# Nanobody substitutions against a Staphylococcus aureus WYL domain-containing protein

Target sequence: MHLQELESKFIKKMYIDPLLSTNRIFEKLKMTIKLRVHESIVERLLDFCDYDSFRQENNRYYVVDFPFIDNSYYFGLILSFGDKCEVIEPTEIRNKMKQTIKKMADNYK

Starting nanobody: QVQLQESGGGLVQAGGSLRLSCAVSGINVRTSFNYWYRQAPGKQRELVAIIAGGGYTEYADSAKGRFTISRDNTKNTVYLQMDNLKPEDTAVYYCNASKGSSSYWGQGTQVTVSS

A model of the two together, with the target as the first chain:
């Protein structure tokens, strides 16, 4: 069976069974990411993660394991913190954030 | 240690409304992923709605415009408001909560919509 045929069958199955497709897509996009956050935004993050998930890195910054979905809502949320929040891991999400920020910076040249 | 208890199911006429509740203990609904699923006789279980931290929500196409997922963080309870109910909404409704790699299920509550 050719790879193209396998991909076609998978895509067709997703179309025919949208519940299976929707749930499977959500679980693949749901992940935990590691953030470095400035102390000034910790209170805002308590709507998303419990206080005991923050670990102090230095006098001004914490590291937190943050429940995340790889979609526009969560990227927008992270961007809303400006320079107070950095995605550390995973590399895939960090790189997506870097690419978005580069495009945003180009708008102001 | 984590427990989920659904309630609010019952018999209702088509066009009517029901509000399901999922009382959660052992984890915070404020910071977990919370779900409603349903399963009709002879059918596969299907996702109905999701609510996550910060009030993020998603709905299956069959639920959009008619159902609303919400929560009360002080009562640690998740809700599903179901409006304009149809006979095809007849199913056992299950809540689910997940945090990290762990996932927890309630026992289900029966919803029956008569024509």
């Amino acid at each position: 069976m050719h790879l193209q045929e396998l991909e076609s069958k998978f895509i067709k199955k997703m179309y025919i069974d949208p519940l299976l497709s929707t749930n499977r897509i959500f679980e693949k996009l749901k992940m935990t990411i590691k953030l470095r956050v400035h102390e000034s935004i910790v209170e805002r993050l308590l709507d998303f993660c419990d206080y005991d998930s923050f670990r102090q890195e230095n006098n001004r910054y914490y590291v937190v394991d943050f429940p995340f979905i790889d979609n526009s809502y969560y990227f927008g949320l992270i961007l809303s913190f400006g320079d107070k929040c950095e995605v550390i891991e995973p590399t895939e999400i960090r790189n997506k954030m870097k690419q978005t920020i580069k495009k945003m910076a180009d708008n102001y040249k | 240690q984590v427990q989920l208890q659904e309630s609010g199911g019952g018999l209702v006429q088509a066009g009517g409304s029901l509000r399901l509740s999922c009382a959660v203990s052992g984890i915070n609904v404020r910071t977990s992923f919370n779900y409603w699923y349903r399963q009709a006789p002879g059918k596969q279980r299907e996702l109905v709605a999701i609510i996550a931290g910060g009030g993020y929500t998603e709905y299956a196409d069959s639920a959009k415009g008619r159902f609303t997922i919400s929560r009360d963080n002080t009562k640690n309870t998740v809700y599903l408001q179901m409006d304009n109910l149809k006979p095809e909404d007849t199913a056992v409704y299950y809540c689910n909560a997940s945090k990290g790699s762990s996932s927890y299920w309630g026992q289900g509550t029966q919803v029956t919509v008569s024509s």

The site combines helical target residues (N23, F26, D47, F48, Y73, Y74), strand residues (K30, P67, I69) and loop residues (C49, D50, N71). Numbering runs sequentially along each chain, not by an antibody scheme, and residues belong to the nanobody unless assigned to the target. All structures and binding outcomes here are computational estimates, and none has been measured. Each step modifies the incumbent, the best design so far, and is compared with it.

## Around target F26 and D50

Step 1 makes Y35W in CDR1 and I50F in CDR2. Both original residues rest on target F26, and Y35 also hydrogen-bonds to target K30. The pair is predicted to be strongly deleterious. No reliable binding arrangement emerges, perhaps because two enlarged side chains crowd the same target ring.

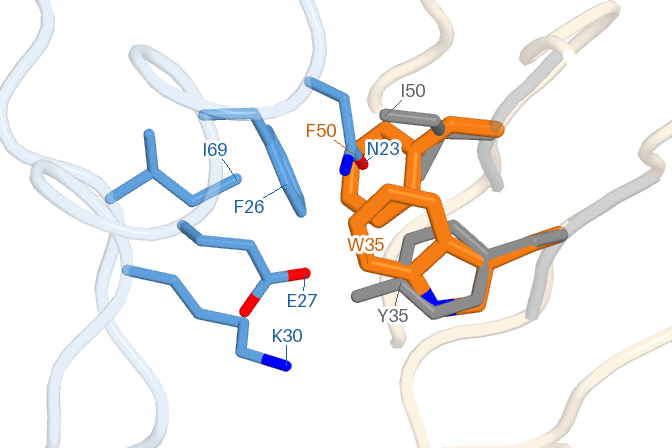
Y35W and I50F near target F26 and K30, overlaid on the earlier pose, with old side chains gray, new ones orange and target residues blue. Only one of the repeated predictions is pictured each time, with dashes for its possible hydrogen bonds; the text goes by what most predictions agree on, which may be fewer bonds.

Step 2 combines N28R in CDR1 with S103N in CDR3. N28 hydrogen-bonds to target D50, while S103 has no lasting contact. Predicted binding is essentially unchanged, so the incumbent stays. The nanobody shifts, R28 only grazes target D50, and N103 remains unengaged. The added positive charge apparently finds little use in this orientation.

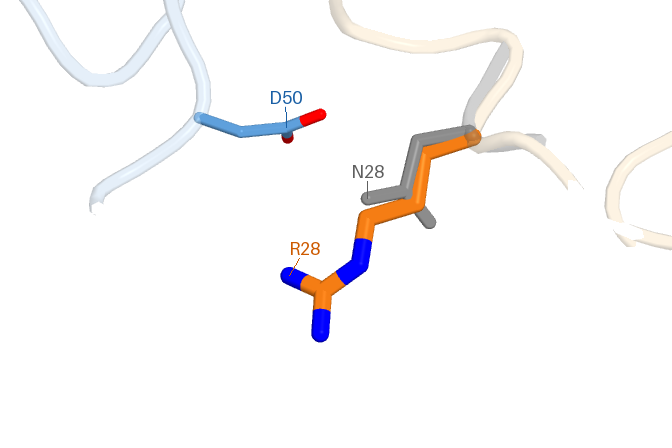
N28R beside target D50.

Step 3 introduces F33Y and I50W. F33 in CDR1 nestles among target F26, K30, P67 and I69, and I50 shares target F26 with it. Predicted binding is sharply reduced, and the model cannot place the nanobody with confidence. A hydroxyl in a largely nonpolar patch or tryptophan's bulk could be responsible.

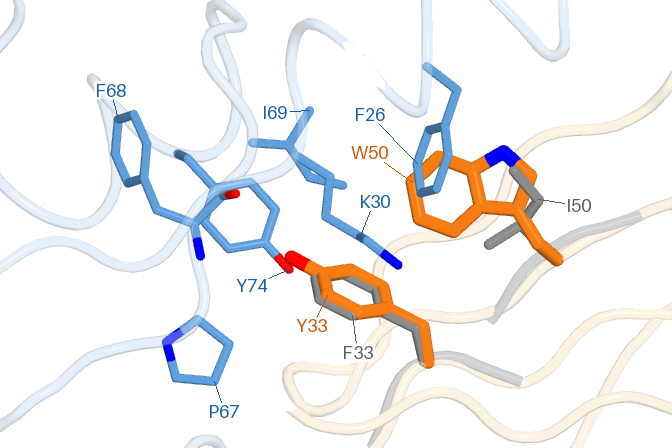
F33Y and I50W near target F26, P67 and I69, overlaid on the earlier pose.

Step 4 pairs N28R with T31S. Both original residues hydrogen-bond to target D50, and T31 also lies against target F48, C49 and D50. The change is predicted to be neutral and is not kept. In a shifted pose, S31 preserves the hydrogen bond but stops packing on target D50, which R28 merely brushes. R30 gains a salt bridge to target D47, so small gains and losses may cancel.

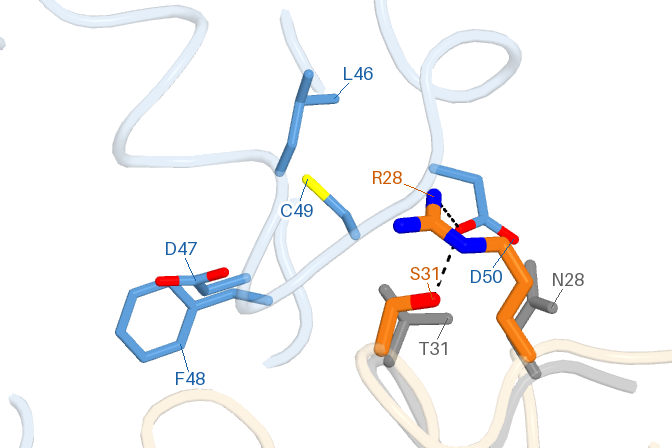
T31S and N28R with target D47, F48, C49 and D50.

Step 5 makes N28D and Y35F, altering the side chains that hydrogen-bond to target D50 and K30, respectively. This is predicted to diminish binding. The nanobody moves, leaving D28 without a stable partner and F35 just skimming target L29. E58 meets target I25, but F33 leaves target F26 and K30. Repulsion between D28 and target D50 may contribute.

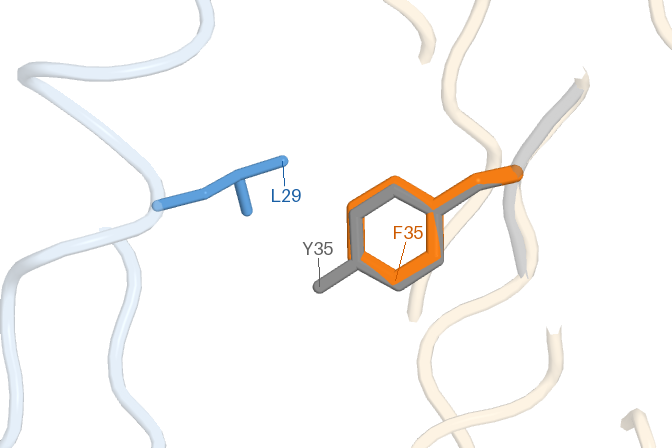
Y35F near target L29, with the old nanobody overlaid on the new pose.

## The CDR2 glycines and the CDR1 contacts

Step 6 introduces G53N and G54E in CDR2. G53 lightly touches target D47, F48 and Y74, while G54 forms a main-chain hydrogen bond with the backbone of target D47. The pair is predicted to destabilize the complex severely. No dependable pose results. Side chains may obstruct this close approach, and glutamate would bring negative charge near an aspartate.

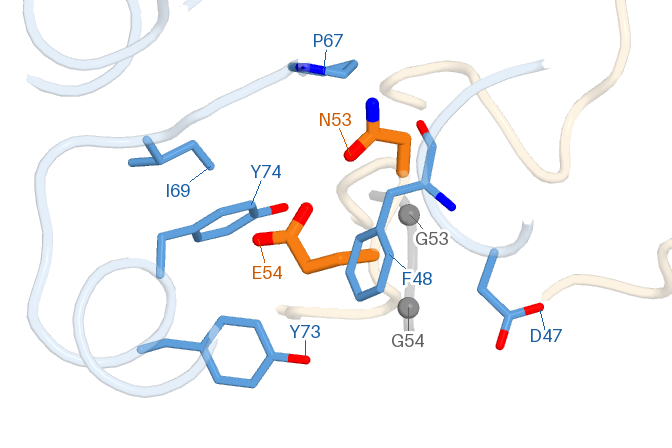
G53N and G54E near target D47, F48 and Y74, overlaid on the earlier pose.

Step 7 combines N28S, at the hydrogen bond to target D50, with F33L, in the patch around target F26 and P67. Predicted binding is greatly reduced, with the docking left uncertain. Leucine may fill the patch less well than a flat ring, although the shorter serine could also matter.

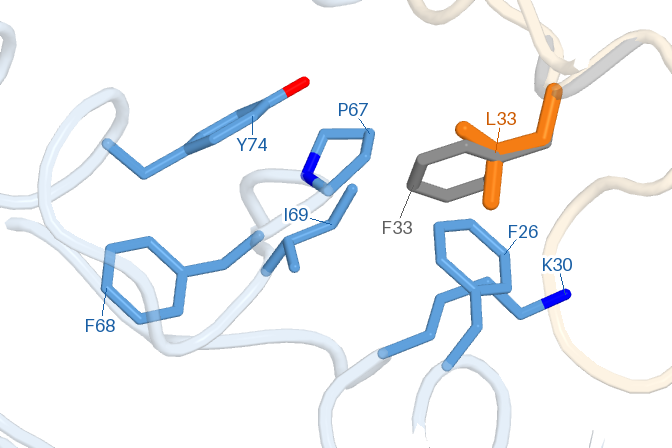
F33L among target F26, K30, P67 and I69, overlaid on the earlier pose.

Step 8 makes R30D and Y35I. R30 in CDR1 forms a salt bridge with target D50 and a hydrogen bond to the target L46 backbone, while Y35 contacts target F26 and K30. The combination is predicted to be highly deleterious and yields no trustworthy pose. Charge reversal beside target D50 is a plausible cause, though it is not tested alone.

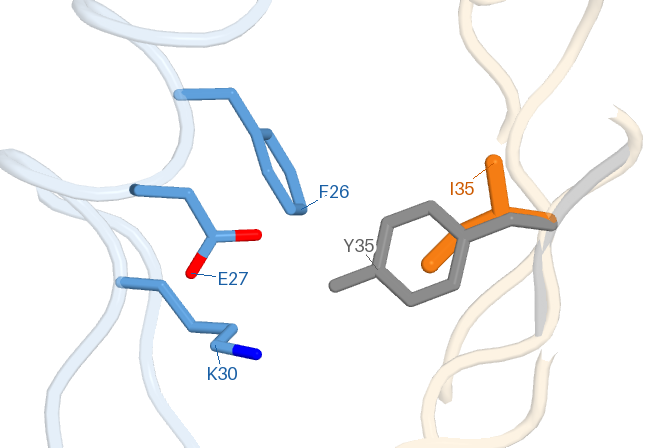
Y35I near target F26, E27 and K30, overlaid on the earlier pose.

Step 9 pairs Y35F with G54K, changing the residues that hydrogen-bond to target K30 and the target D47 backbone. This is predicted to diminish binding greatly, and no convincing complex forms in the model. Lysine's charge could complement target D47, but the loop may need glycine's compactness more.

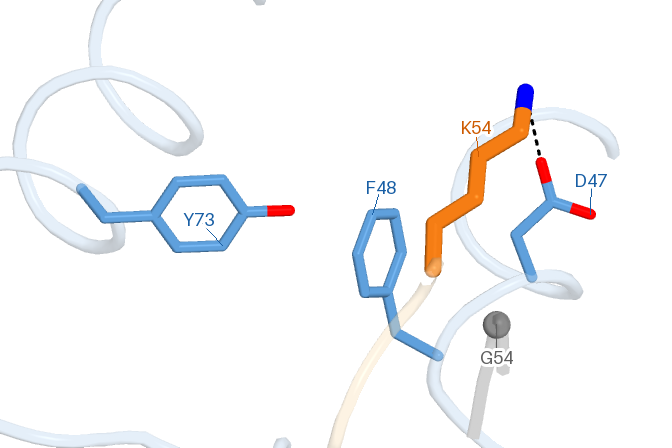
G54K near target D47, F48 and Y73.

Step 10 introduces G53L and S98Q. G53 sits at the edge of target D47, F48 and Y74, and S98 in CDR3 hydrogen-bonds to target K30. Predicted binding is much reduced, with no well-defined placement. Either larger side chain might hold the two surfaces apart.

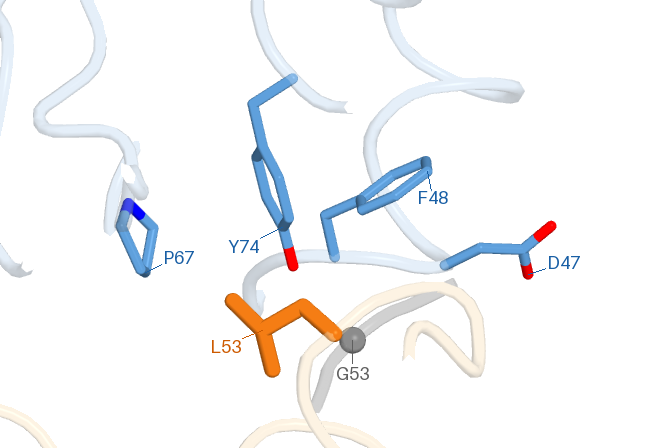
G53L near target D47, F48, P67 and Y74.

## Target F26 and the neighboring D47–D50 segment

Step 11 combines N28R and Y35I. N28 hydrogen-bonds to target D50, while Y35 rests on target F26 and hydrogen-bonds to target K30. The pair is predicted to be beneficial and becomes the incumbent. The nanobody repositions, R28 forms a salt bridge with target D50, and I35 retains target F26. F33 gains target F68 and framework L47 packs against target F26, although both Y35's and S98's hydrogen bonds to target K30 disappear.

N28R appeared in two neutral pairs, and Y35I in a deleterious one with R30D, so context seems to matter. The smaller residue at 35 may permit an orientation in which arginine reaches the aspartate.

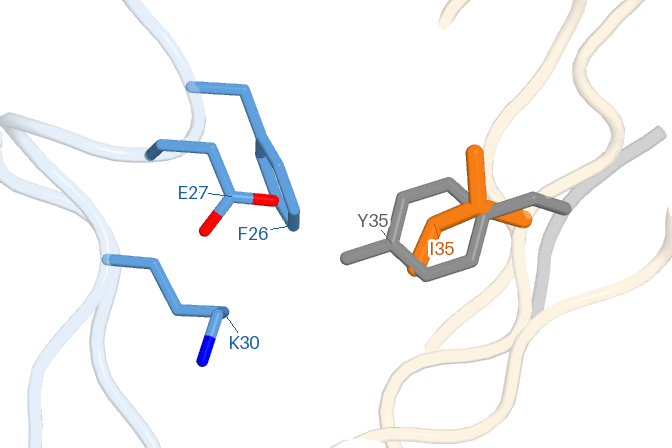
Y35I with target F26, E27 and K30.

Step 12 makes G53S and G54Q, replacing the glycines that skirt target F48 and bond to the target D47 backbone. This is predicted to destabilize the complex. Both new residues pack against target F48, and Q54 also contacts target D47 and hydrogen-bonds to its backbone. Elsewhere, I35 trades target F26 for K30, Y37 trades target N23 for E27, and E46 hydrogen-bonds to target N23. The local gains may come at the cost of better packing elsewhere.

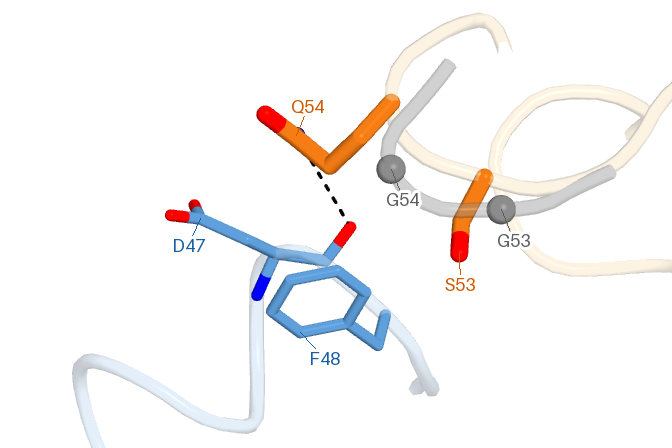
G54Q and G53S against target D47 and F48.

Step 13 introduces I35V and I50M, both at positions touching target F26. Predicted binding is improved, and this variant becomes the incumbent. Both new residues keep that contact, E58 gains a hydrogen bond to target N71, and S98 recovers its bond to target K30. Compact valine and flexible methionine may fit around the ring more comfortably, but their contributions cannot be separated.

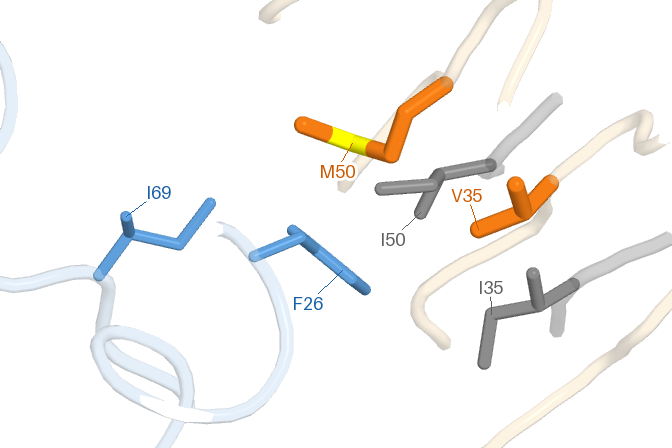
I50M and I35V with target F26 and I69.

## The patch around target P67 and Y74

Step 14 pairs F33D with Y56V. F33 now contacts target F26, K30, P67, F68 and I69, while Y56 in CDR2 lies against target Y73 and Y74 and hydrogen-bonds to target N71. The change is predicted to be severely deleterious, and no credible pose is found. Aspartate probably suits the nonpolar patch poorly, and valine lacks tyrosine's ring and hydroxyl.

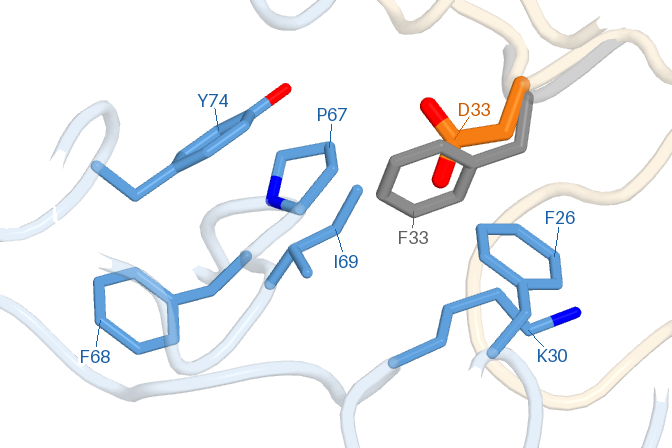
F33D among target F26, K30, P67, F68 and I69, overlaid on the earlier pose.

Step 15 makes G53V and Y59N in CDR2. G53 has only glancing contact with target D47, F48 and Y74, and Y59 has no persistent partner. Predicted binding is markedly reduced. V53 packs against target F48, P67 and Y74, with a main-chain hydrogen bond to the last, and A52 also reaches target Y74. However, G54 loses its bond to target D47 and E58 its bond to target N71. Valine may displace the loop, though N59, still without target contact, could act indirectly.

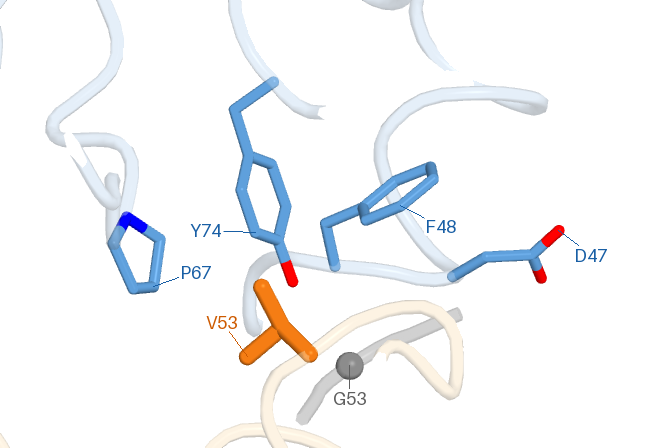
G53V with target D47, F48, P67 and Y74.

Step 16 combines F33P and G54Y, at the contact with target F26 and P67–I69 and the backbone bond to target D47. The pair is predicted to destabilize the complex greatly, leaving its geometry unresolved. Proline removes the aromatic ring and constrains the backbone, while tyrosine may be too bulky for the glycine's place.

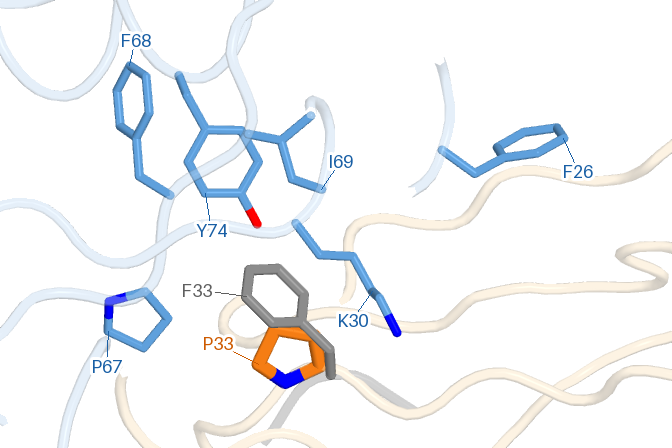
F33P among target F26, P67, F68 and I69, overlaid on the earlier pose.

## The assembled interface

The best design is the incumbent from step 13, carrying N28R, Y35V and I50M. Its interface is modelled with confidence, and its predicted binding is greatly improved over the start.

Final nanobody: QVQLQESGGGLVQAGGSLRLSCAVSGIRVRTSFNVWYRQAPGKQRELVAMIAGGGYTEYADSAKGRFTISRDNTKNTVYLQMDNLKPEDTAVYYCNASKGSSSYWGQGTQVTVSS

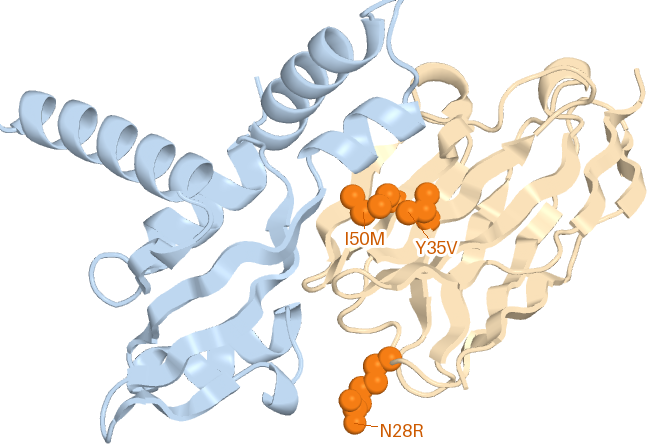
The final complex, with the target pale blue, the nanobody pale orange and side chains that differ from the start as orange spheres.

Against this target, the predictions favor phenylalanine at 33, spanning target F26, K30 and P67–I69, supported by modest aliphatic side chains on target F26: V35, M50 and L47. They favor positive charge around target D50, supplied by R28, R30 and K99, with a small hydroxyl-bearing residue at 31. In CDR2, glycines at 53 and 54 appear to let the backbone meet target D47, while Y56 covers target Y73 and Y74 and joins E58 in hydrogen-bonding to target N71. S98 bonds to target K30, and framework Y37, R45 and L47 engage target N23.

The predictions disfavor acidic residues at 28 or 30, large aromatics at 50, side chains at 53 or 54, and replacement of F33. Because every substitution is tested in a pair, these preferences remain inferences about individual positions.